# Side-chain replacements in a minibinder against ClpS

The target was the ATP-dependent Clp protease adapter protein ClpS: MHRDLHMMSDRSEDDGDTSILTATKPKTKRPPLYKVLLLNDDFTPMEFVVHVLERFFGLNHAQAFEIMLTVHKKGVAVVGVFSHEIAETKVAQVMDFARRHQHPLQCTMEKEE

The starting minibinder was: RNFPPPSRRRMREAREDFRRFLRRNPRPTDREARRFARRYADMAEDDLLYALLPAGVGFRMGRMLLRILRELQ

The two are predicted to dock like this:
Amino acid sequence: MHRDLHMMSDRSEDDGDTSILTATKPKTKRPPLYKVLLLNDDFTPMEFVVHVLERFFGLNHAQAFEIMLTVHKKGVAVVGVFSHEIAETKVAQVMDFARRHQHPLQCTMEKEE
Amino acid sequence: RNFPPPSRRRMREAREDFRRFLRRNPRPTDREARRFARRYADMAEDDLLYALLPAGVGFRMGRMLLRILRELQ
């Protein structure tokens, strides 16, 4: 016990046992992440998009304005990257909020590799 | 090229001008939008959009204004 403290520290987790388990058990890979995207349209007010970004993605006003400009100029912007469940929640929140305010704003998600 | 940053007063003027413009022209034609945009041809396009946010500028109107500004500038 006493004689192994340094040796346990040296080869405890990285010794061949950990390597063998890692090599033979790739099924515990990390869950994929998802980009949440906002898309351009003709009728959504630009300030509404800024508000959506501030409210649902926690961006400050300057950050939200820059992303809104990206949607405006490029047609699409990535507004955040999340786990699958969180991305789905964000998309649903934005879509529900936009439709309640009668705006055609589209929000989608796609897998990030 | 360098457009000076607009003063807070200039931004308020643009916003109120745009509100009046939209009240008079709820679905502006290209010609009507050009008359508005000519008044702000000395302003960077991003600064104009920022000033107009509280007045409810939408993506279609924003694209129209930016296209016109790029032609004038």
């Amino acid at each position: 016990m006493h004689r192994d403290l340094h040796m346990m520290s040296d080869r405890s987790e990285d010794d061949g046992d950990t390597s063998i388990l890692t090599a033979t058990k790739p099924k515990t890979k990390r869950p994929p992440l998802y980009k949440v995207l906002l898309l351009n349209d003709d009728f959504t007010p630009m300030e509404f998009v800024v508000h959506v970004l501030e409210r649902f993605f926690g961006l400050n006003h300057a950050q939200a304005f820059e992303i809104m400009l990206t949607v405006h100029k490029k047609g699409v912007a990535v507004v955040g990257v999340f786990s699958h469940e969180i991305a789905e929640t964000k998309v649903a929140q934005v879509m529900d909020f936009a439709r309640r305010h009668q705006h055609p704003l589209q929000c989608t998600m796609e897998k990030e590799e | 090229r360098n457009f000076p940053p607009p003063s807070r007063r200039r931004m308020r003027e643009a916003r109120e001008d745009f509100r009046r413009f939209l009240r008079r022209n709820p679905r502006p034609t290209d010609r009507e939008a050009r008359r508005f945009a000519r008044r702000y041809a000395d302003m960077a396009e991003d600064d104009l959009l920022y000033a107009l946010l509280p007045a409810g500028v939408g993506f279609r109107m924003g694209r129209m204004l930016l296209r016109i500004l790029r032609e004038l500038q």

No experiment stands behind what follows; the structures and binding outcomes alike were computed predictions.

1. The first round changed glycine 62 to valine in the binder's fourth helix, where the glycine had only grazed the target's Met46 and His72. The variant was predicted to lose a great deal of affinity, so the starting design remained the incumbent, the best so far. No reliable bound structure emerged, perhaps because a branched side chain was too bulky for this gap.

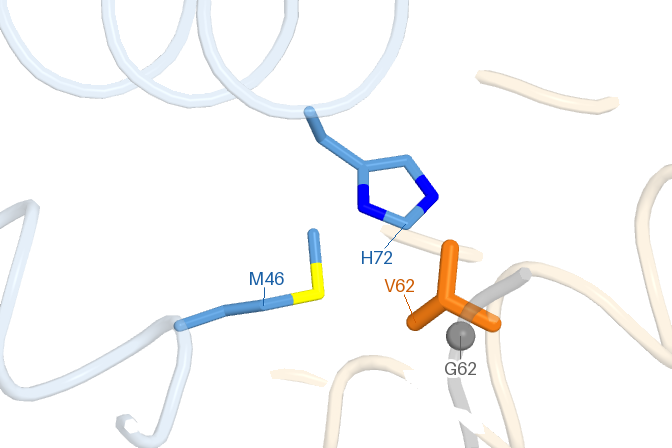
Glycine 62 to valine, with the old residue in gray, the new in orange, and the target's Met46 and His72 in blue. These views use one predicted model apiece and draw its polar contacts as dashes; the text follows the consensus of the predictions, so the two can differ.

2. Next came leucine 53 to alanine, in the third helix, where the leucine had rested against the target's Met46, Glu47 and Phe65. With this replacement, the complex was expected to form far less readily, and the leucine stayed. The variant could not be placed with confidence. Alanine's methyl group was probably too short to cover this largely nonpolar patch.

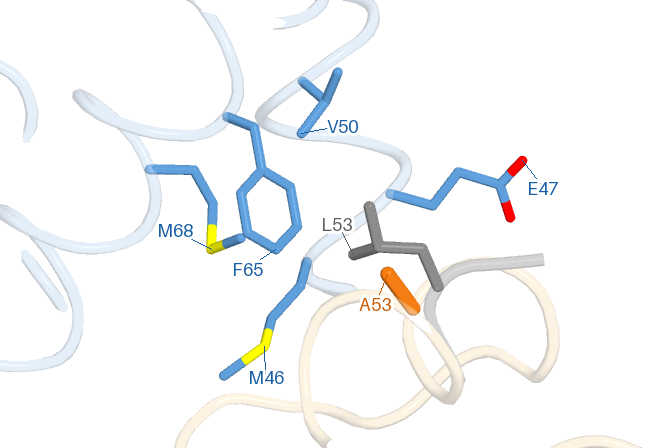
Leucine 53 to alanine, with the target's Met46, Glu47, Val50, Phe65 and Met68.

3. The binder's Arg63, in the fourth helix, formed a salt bridge with the target's Asp42 and leaned on its His72. This round changed arginine 63 to tyrosine, and predicted affinity fell sharply, leaving the incumbent in place. There was no dependable complex to inspect, but a neutral ring could not have supplied the charge that paired with the aspartate.

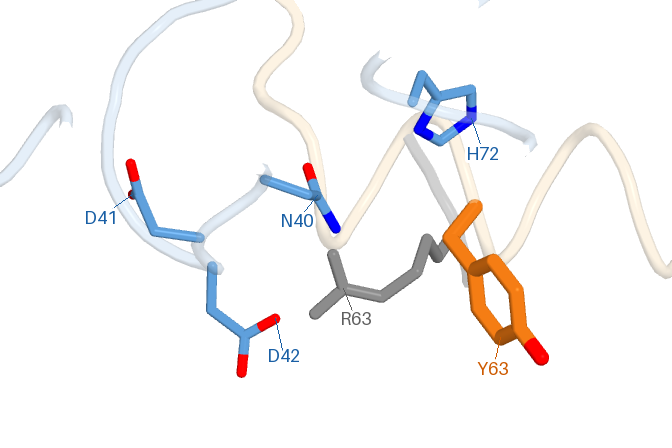
Arginine 63 to tyrosine, beside the target's Asn40, Asp41, Asp42 and His72.

4. Changing aspartate 46 to isoleucine altered a third-helix residue that touched the target's Leu69 and made a salt bridge with its Lys73. The variant was predicted to bind far worse and was set aside. Its position on the target was uncertain. Isoleucine might have suited the neighboring leucine, but that apparently could not make up for the missing negative charge.

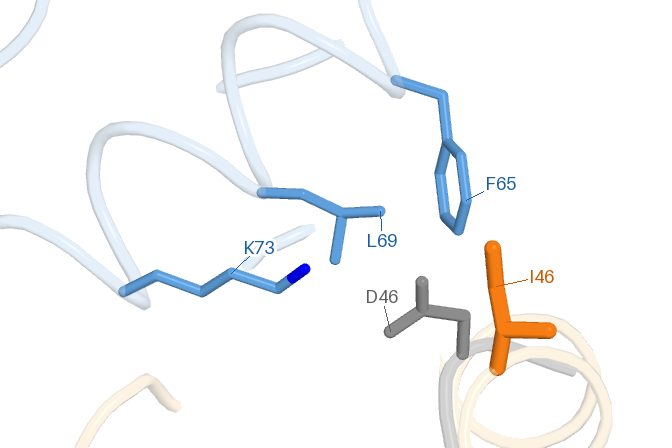
Aspartate 46 to isoleucine, near the target's Phe65, Leu69 and Lys73.

5. This round took phenylalanine 59 to lysine. From the fourth helix, the ring had reached into a pocket lined by the target's Asn40, Asp41, Thr44, Met46, Val49, Met68, Val71 and His72. The variant was predicted to lose affinity, and the incumbent stood. No convincing arrangement was found, plausibly because a flexible, charged chain filled the pocket poorly and was costly to bury.

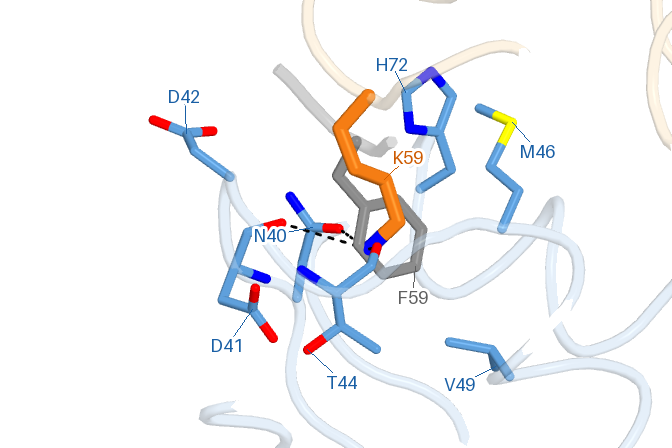
Phenylalanine 59 to lysine, among the target's Asn40, Asp41, Asp42, Thr44, Met46, Val49 and His72.

6. Arginine 38 to glutamate reversed a charge in the binder's second helix, at a position with no lasting target contact. After this replacement, the complex was expected to form far more readily, and the variant became the incumbent. The glutamate made no lasting contact either, so the contacts did not explain the result. One possibility was that it eased repulsion within an arginine-rich helix.

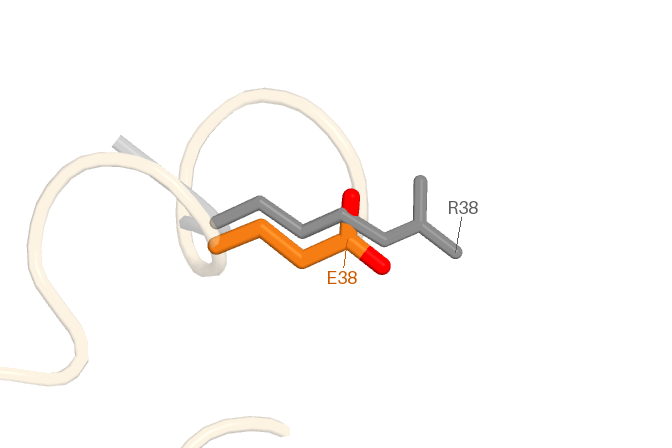
Arginine 38 to glutamate, with no target residue close enough to be drawn.

7. In that incumbent, Leu66 of the fourth helix only brushed the target's His72. The binder was modified by changing leucine 66 to arginine, and its computed affinity rose greatly, so Arg66 was carried forward with Glu38. The arginine lay against the target's His72 and Lys73, despite sharing the lysine's charge. The binder's Glu45 gained a hydrogen bond to that histidine, which its Arg63 no longer leaned on, and its Phe59 gained a backbone hydrogen bond with the target's Thr44. The longer reach and added bonds seemingly outweighed the repulsion.

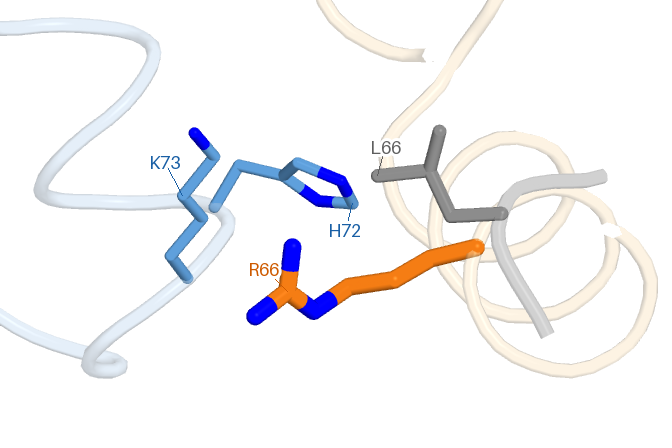
Leucine 66 to arginine, with the target's His72 and Lys73.

8. Phenylalanine 59 to tyrosine added a hydroxyl to the ring that sat in the target's pocket, among Met46, Val49, Met68 and their neighbors. This variant bound far worse in the prediction and was dropped. The tyrosine stayed in the pocket but lost touch with the target's Met68 and Thr44, backbone hydrogen bond included. The binder's Arg63 also lost a hydrogen bond to the backbone of the target's Asp41. The pocket probably had little room for an added polar group.

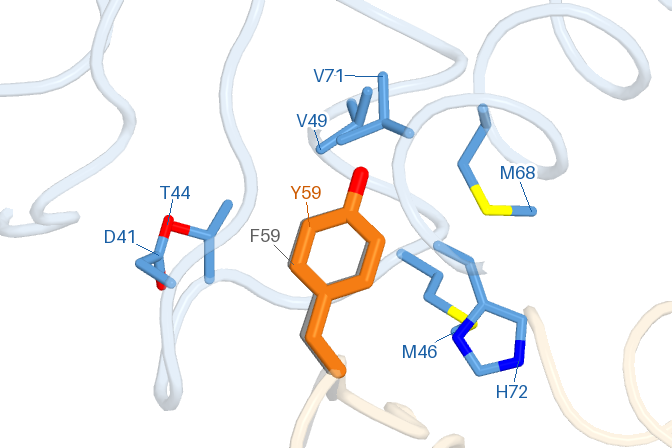
Phenylalanine 59 to tyrosine, among the target's Asp41, Thr44, Met46, Val49, Met68, Val71 and His72.

9. Leucine 53 to tyrosine revisited the side chain covering the target's Met46, Glu47 and Phe65. The variant was predicted to lose much affinity, and the incumbent held. Tyrosine kept those contacts, reached the target's Val50 and His61, and hydrogen-bonded to the latter. However, the binder's Phe59 lost its packing and backbone bond with the target's Thr44. At the target's His72, the binder's Glu45 lost its hydrogen bond, Arg66 gained one, and Arg63 regained contact. The larger ring may have won its local contacts by shifting the rest of the interface.

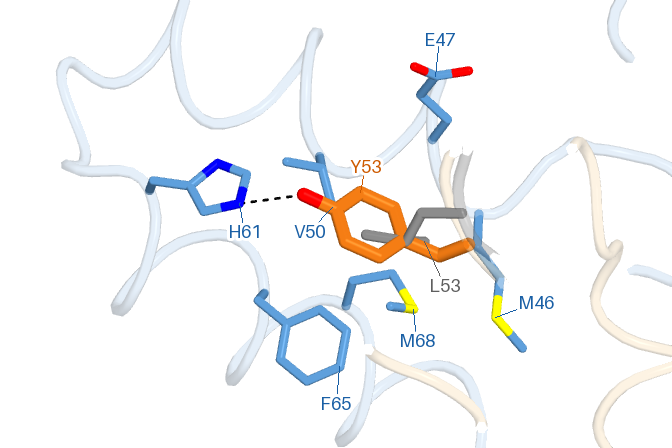
Leucine 53 to tyrosine, with the target's Met46, Glu47, Val50, His61, Phe65 and Met68.

10. Leucine 49 to arginine changed a third-helix residue that rested on the target's Met46. Once the binder carried this replacement, its complex was predicted to form far less readily, and the leucine was retained. The modelling settled on no trustworthy placement. A long, charged side chain was presumably a poor partner for the nonpolar methionine.

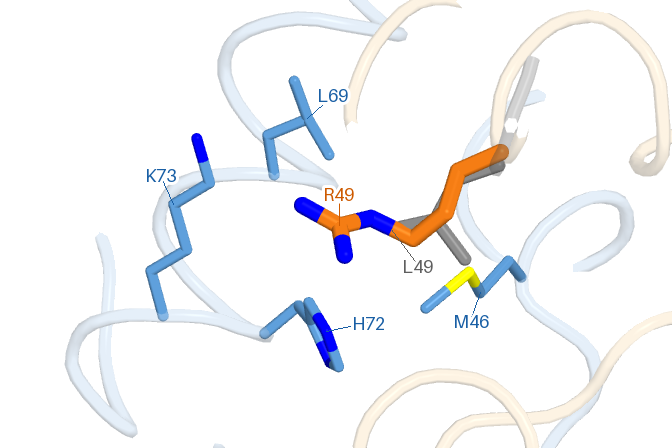
Leucine 49 to arginine, near the target's Met46, Leu69, His72 and Lys73.

11. The binder's Asp46 still touched the target's Leu69 and paired with its Lys73. Here the modification was aspartate 46 to tryptophan, and modelled affinity fell steeply, so the incumbent was unchanged. No clear binding geometry resulted. Losing the salt bridge was a likely cause, as with isoleucine, though bulk may have added to the cost.

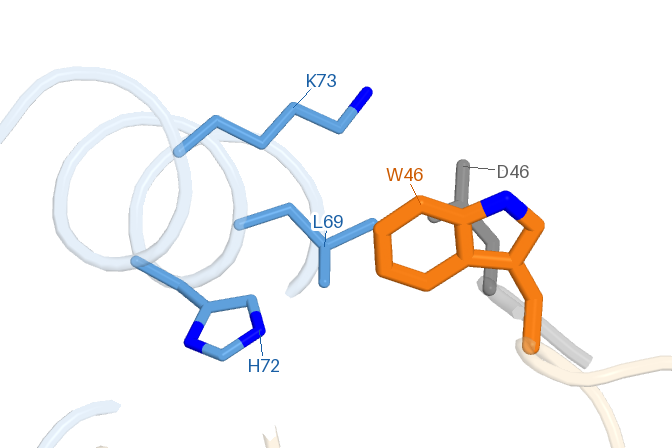
Aspartate 46 to tryptophan, beside the target's Leu69, His72 and Lys73.

12. Aspartate 46 to methionine put a flexible, unbranched chain in place of the same partner of the target's Leu69 and Lys73. The variant was expected to bind far worse and was not kept. Again the binder could not be positioned reliably. With three differently shaped neutral residues faring alike, the missing charge was the simplest explanation.

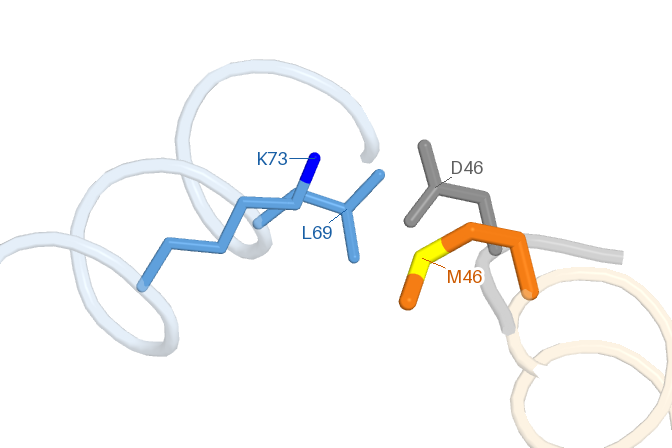
Aspartate 46 to methionine, with the target's Leu69 and Lys73.

13. Glutamate 13 to serine changed a first-helix residue that had no persistent contact with the target. The variant was predicted to suffer a large loss of affinity, and the glutamate stayed. Serine made no persistent contact either. Elsewhere, the binder's Glu45 lost its hydrogen bond to the target's His72, the binder's Arg63 settled against that histidine, and its Arg66 no longer held its charge near the target's Lys73. These shifts gave no clear explanation, though serine's weaker preference for helices may have mattered.

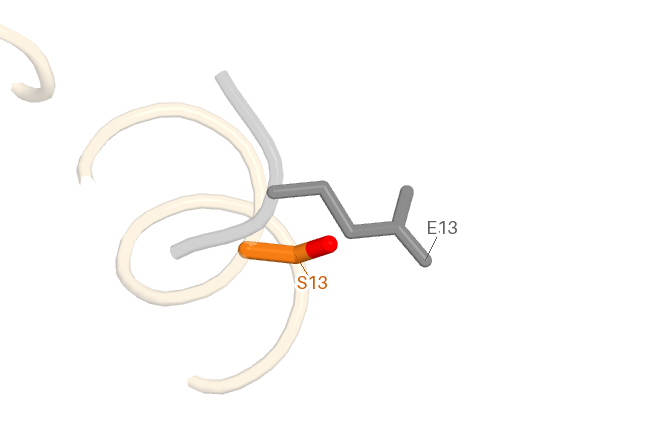
Glutamate 13 to serine, with no target residue near enough to appear.

14. Glycine 62 to alanine added a methyl group where the binder lightly touched the target's Met46 and His72. With this replacement, the complex was predicted to form about as readily, and the incumbent kept its glycine. Alanine sat against both residues, while the binder's Phe59 lost its contact with the target's Asp41 and its backbone bond with the target's Thr44. The gap apparently had room for a methyl group, but not for valine.

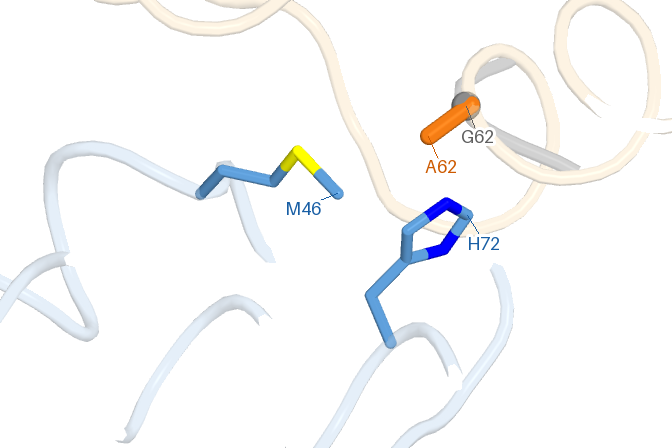
Glycine 62 to alanine, beside the target's Met46 and His72.

15. The binder's Tyr50, in the third helix, lay against the target's His61 and Phe65. The replacement was tyrosine 50 to phenylalanine, and predicted affinity held roughly steady, so the tyrosine remained. Phenylalanine touched the same residues, suggesting that the ring did the work and the hydroxyl contributed little.

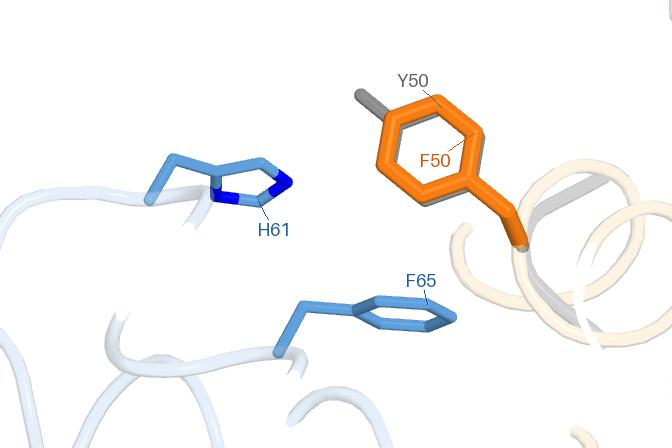
Tyrosine 50 to phenylalanine, with the target's His61 and Phe65.

16. Glycine 58 to threonine added a side chain in the loop before the fourth helix, where the glycine had skimmed the target's Thr44, Pro45 and Met46. The variant was predicted to bind better and became the incumbent. Threonine nestled against the target's Phe43 and Thr44, probably giving that target loop a surface that glycine could not offer.

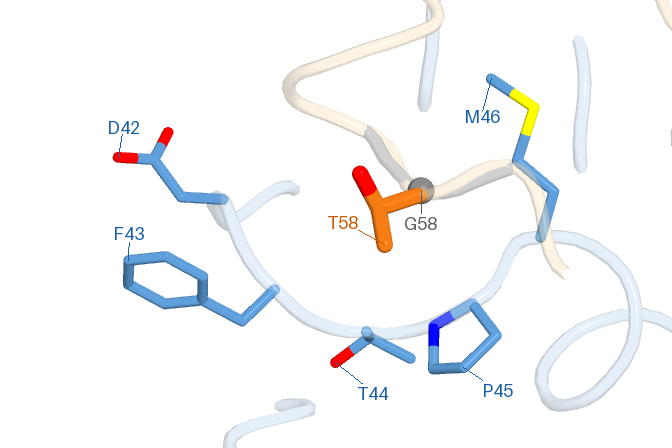
Glycine 58 to threonine, near the target's Asp42, Phe43, Thr44, Pro45 and Met46.

The best design overall combined arginine 38 to glutamate, leucine 66 to arginine and glycine 58 to threonine. It was predicted to bind far better than the start, with a confidently modelled interface.

Its sequence was: RNFPPPSRRRMREAREDFRRFLRRNPRPTDREARRFAERYADMAEDDLLYALLPAGVTFRMGRMLRRILRELQ

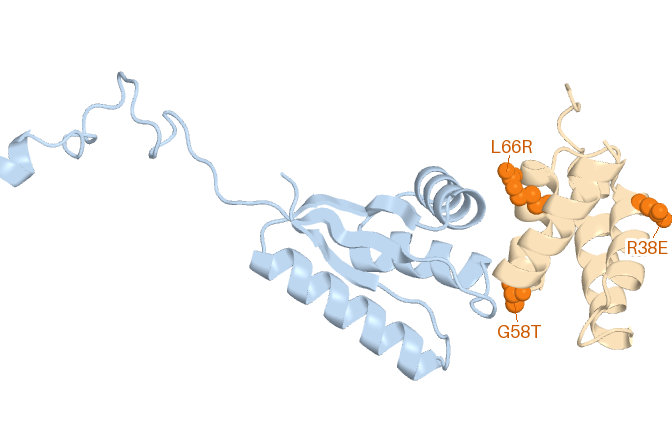
The whole final complex, with the target in pale blue, the binder in pale orange, and the side chains that differ from the start as orange spheres.

Against ClpS, the predictions favored a binder with a closely fitted nonpolar center: phenylalanine at 59 in the pocket, and leucines at 49 and 53 around the target's Met46. Binder position 50 accepted tyrosine or phenylalanine, 62 suited glycine or alanine, and 58 did better with threonine than glycine. The binder's Val57 and Arg60 made backbone hydrogen bonds with the target's Met46 and Asp42, respectively, but were never varied.

Around that center, the predictions favored charged residues: aspartate at 46 for the target's Lys73, arginine at 63 for its Asp42, and arginine at 66 against its His72 and Lys73. Away from the interface, they preferred glutamate at binder positions 13 and 38, for uncertain reasons. They argued against removing either salt bridge, putting positive charge at 49 or 59, adding a hydroxyl to the pocket ring, crowding 62, or making 53 much smaller or larger.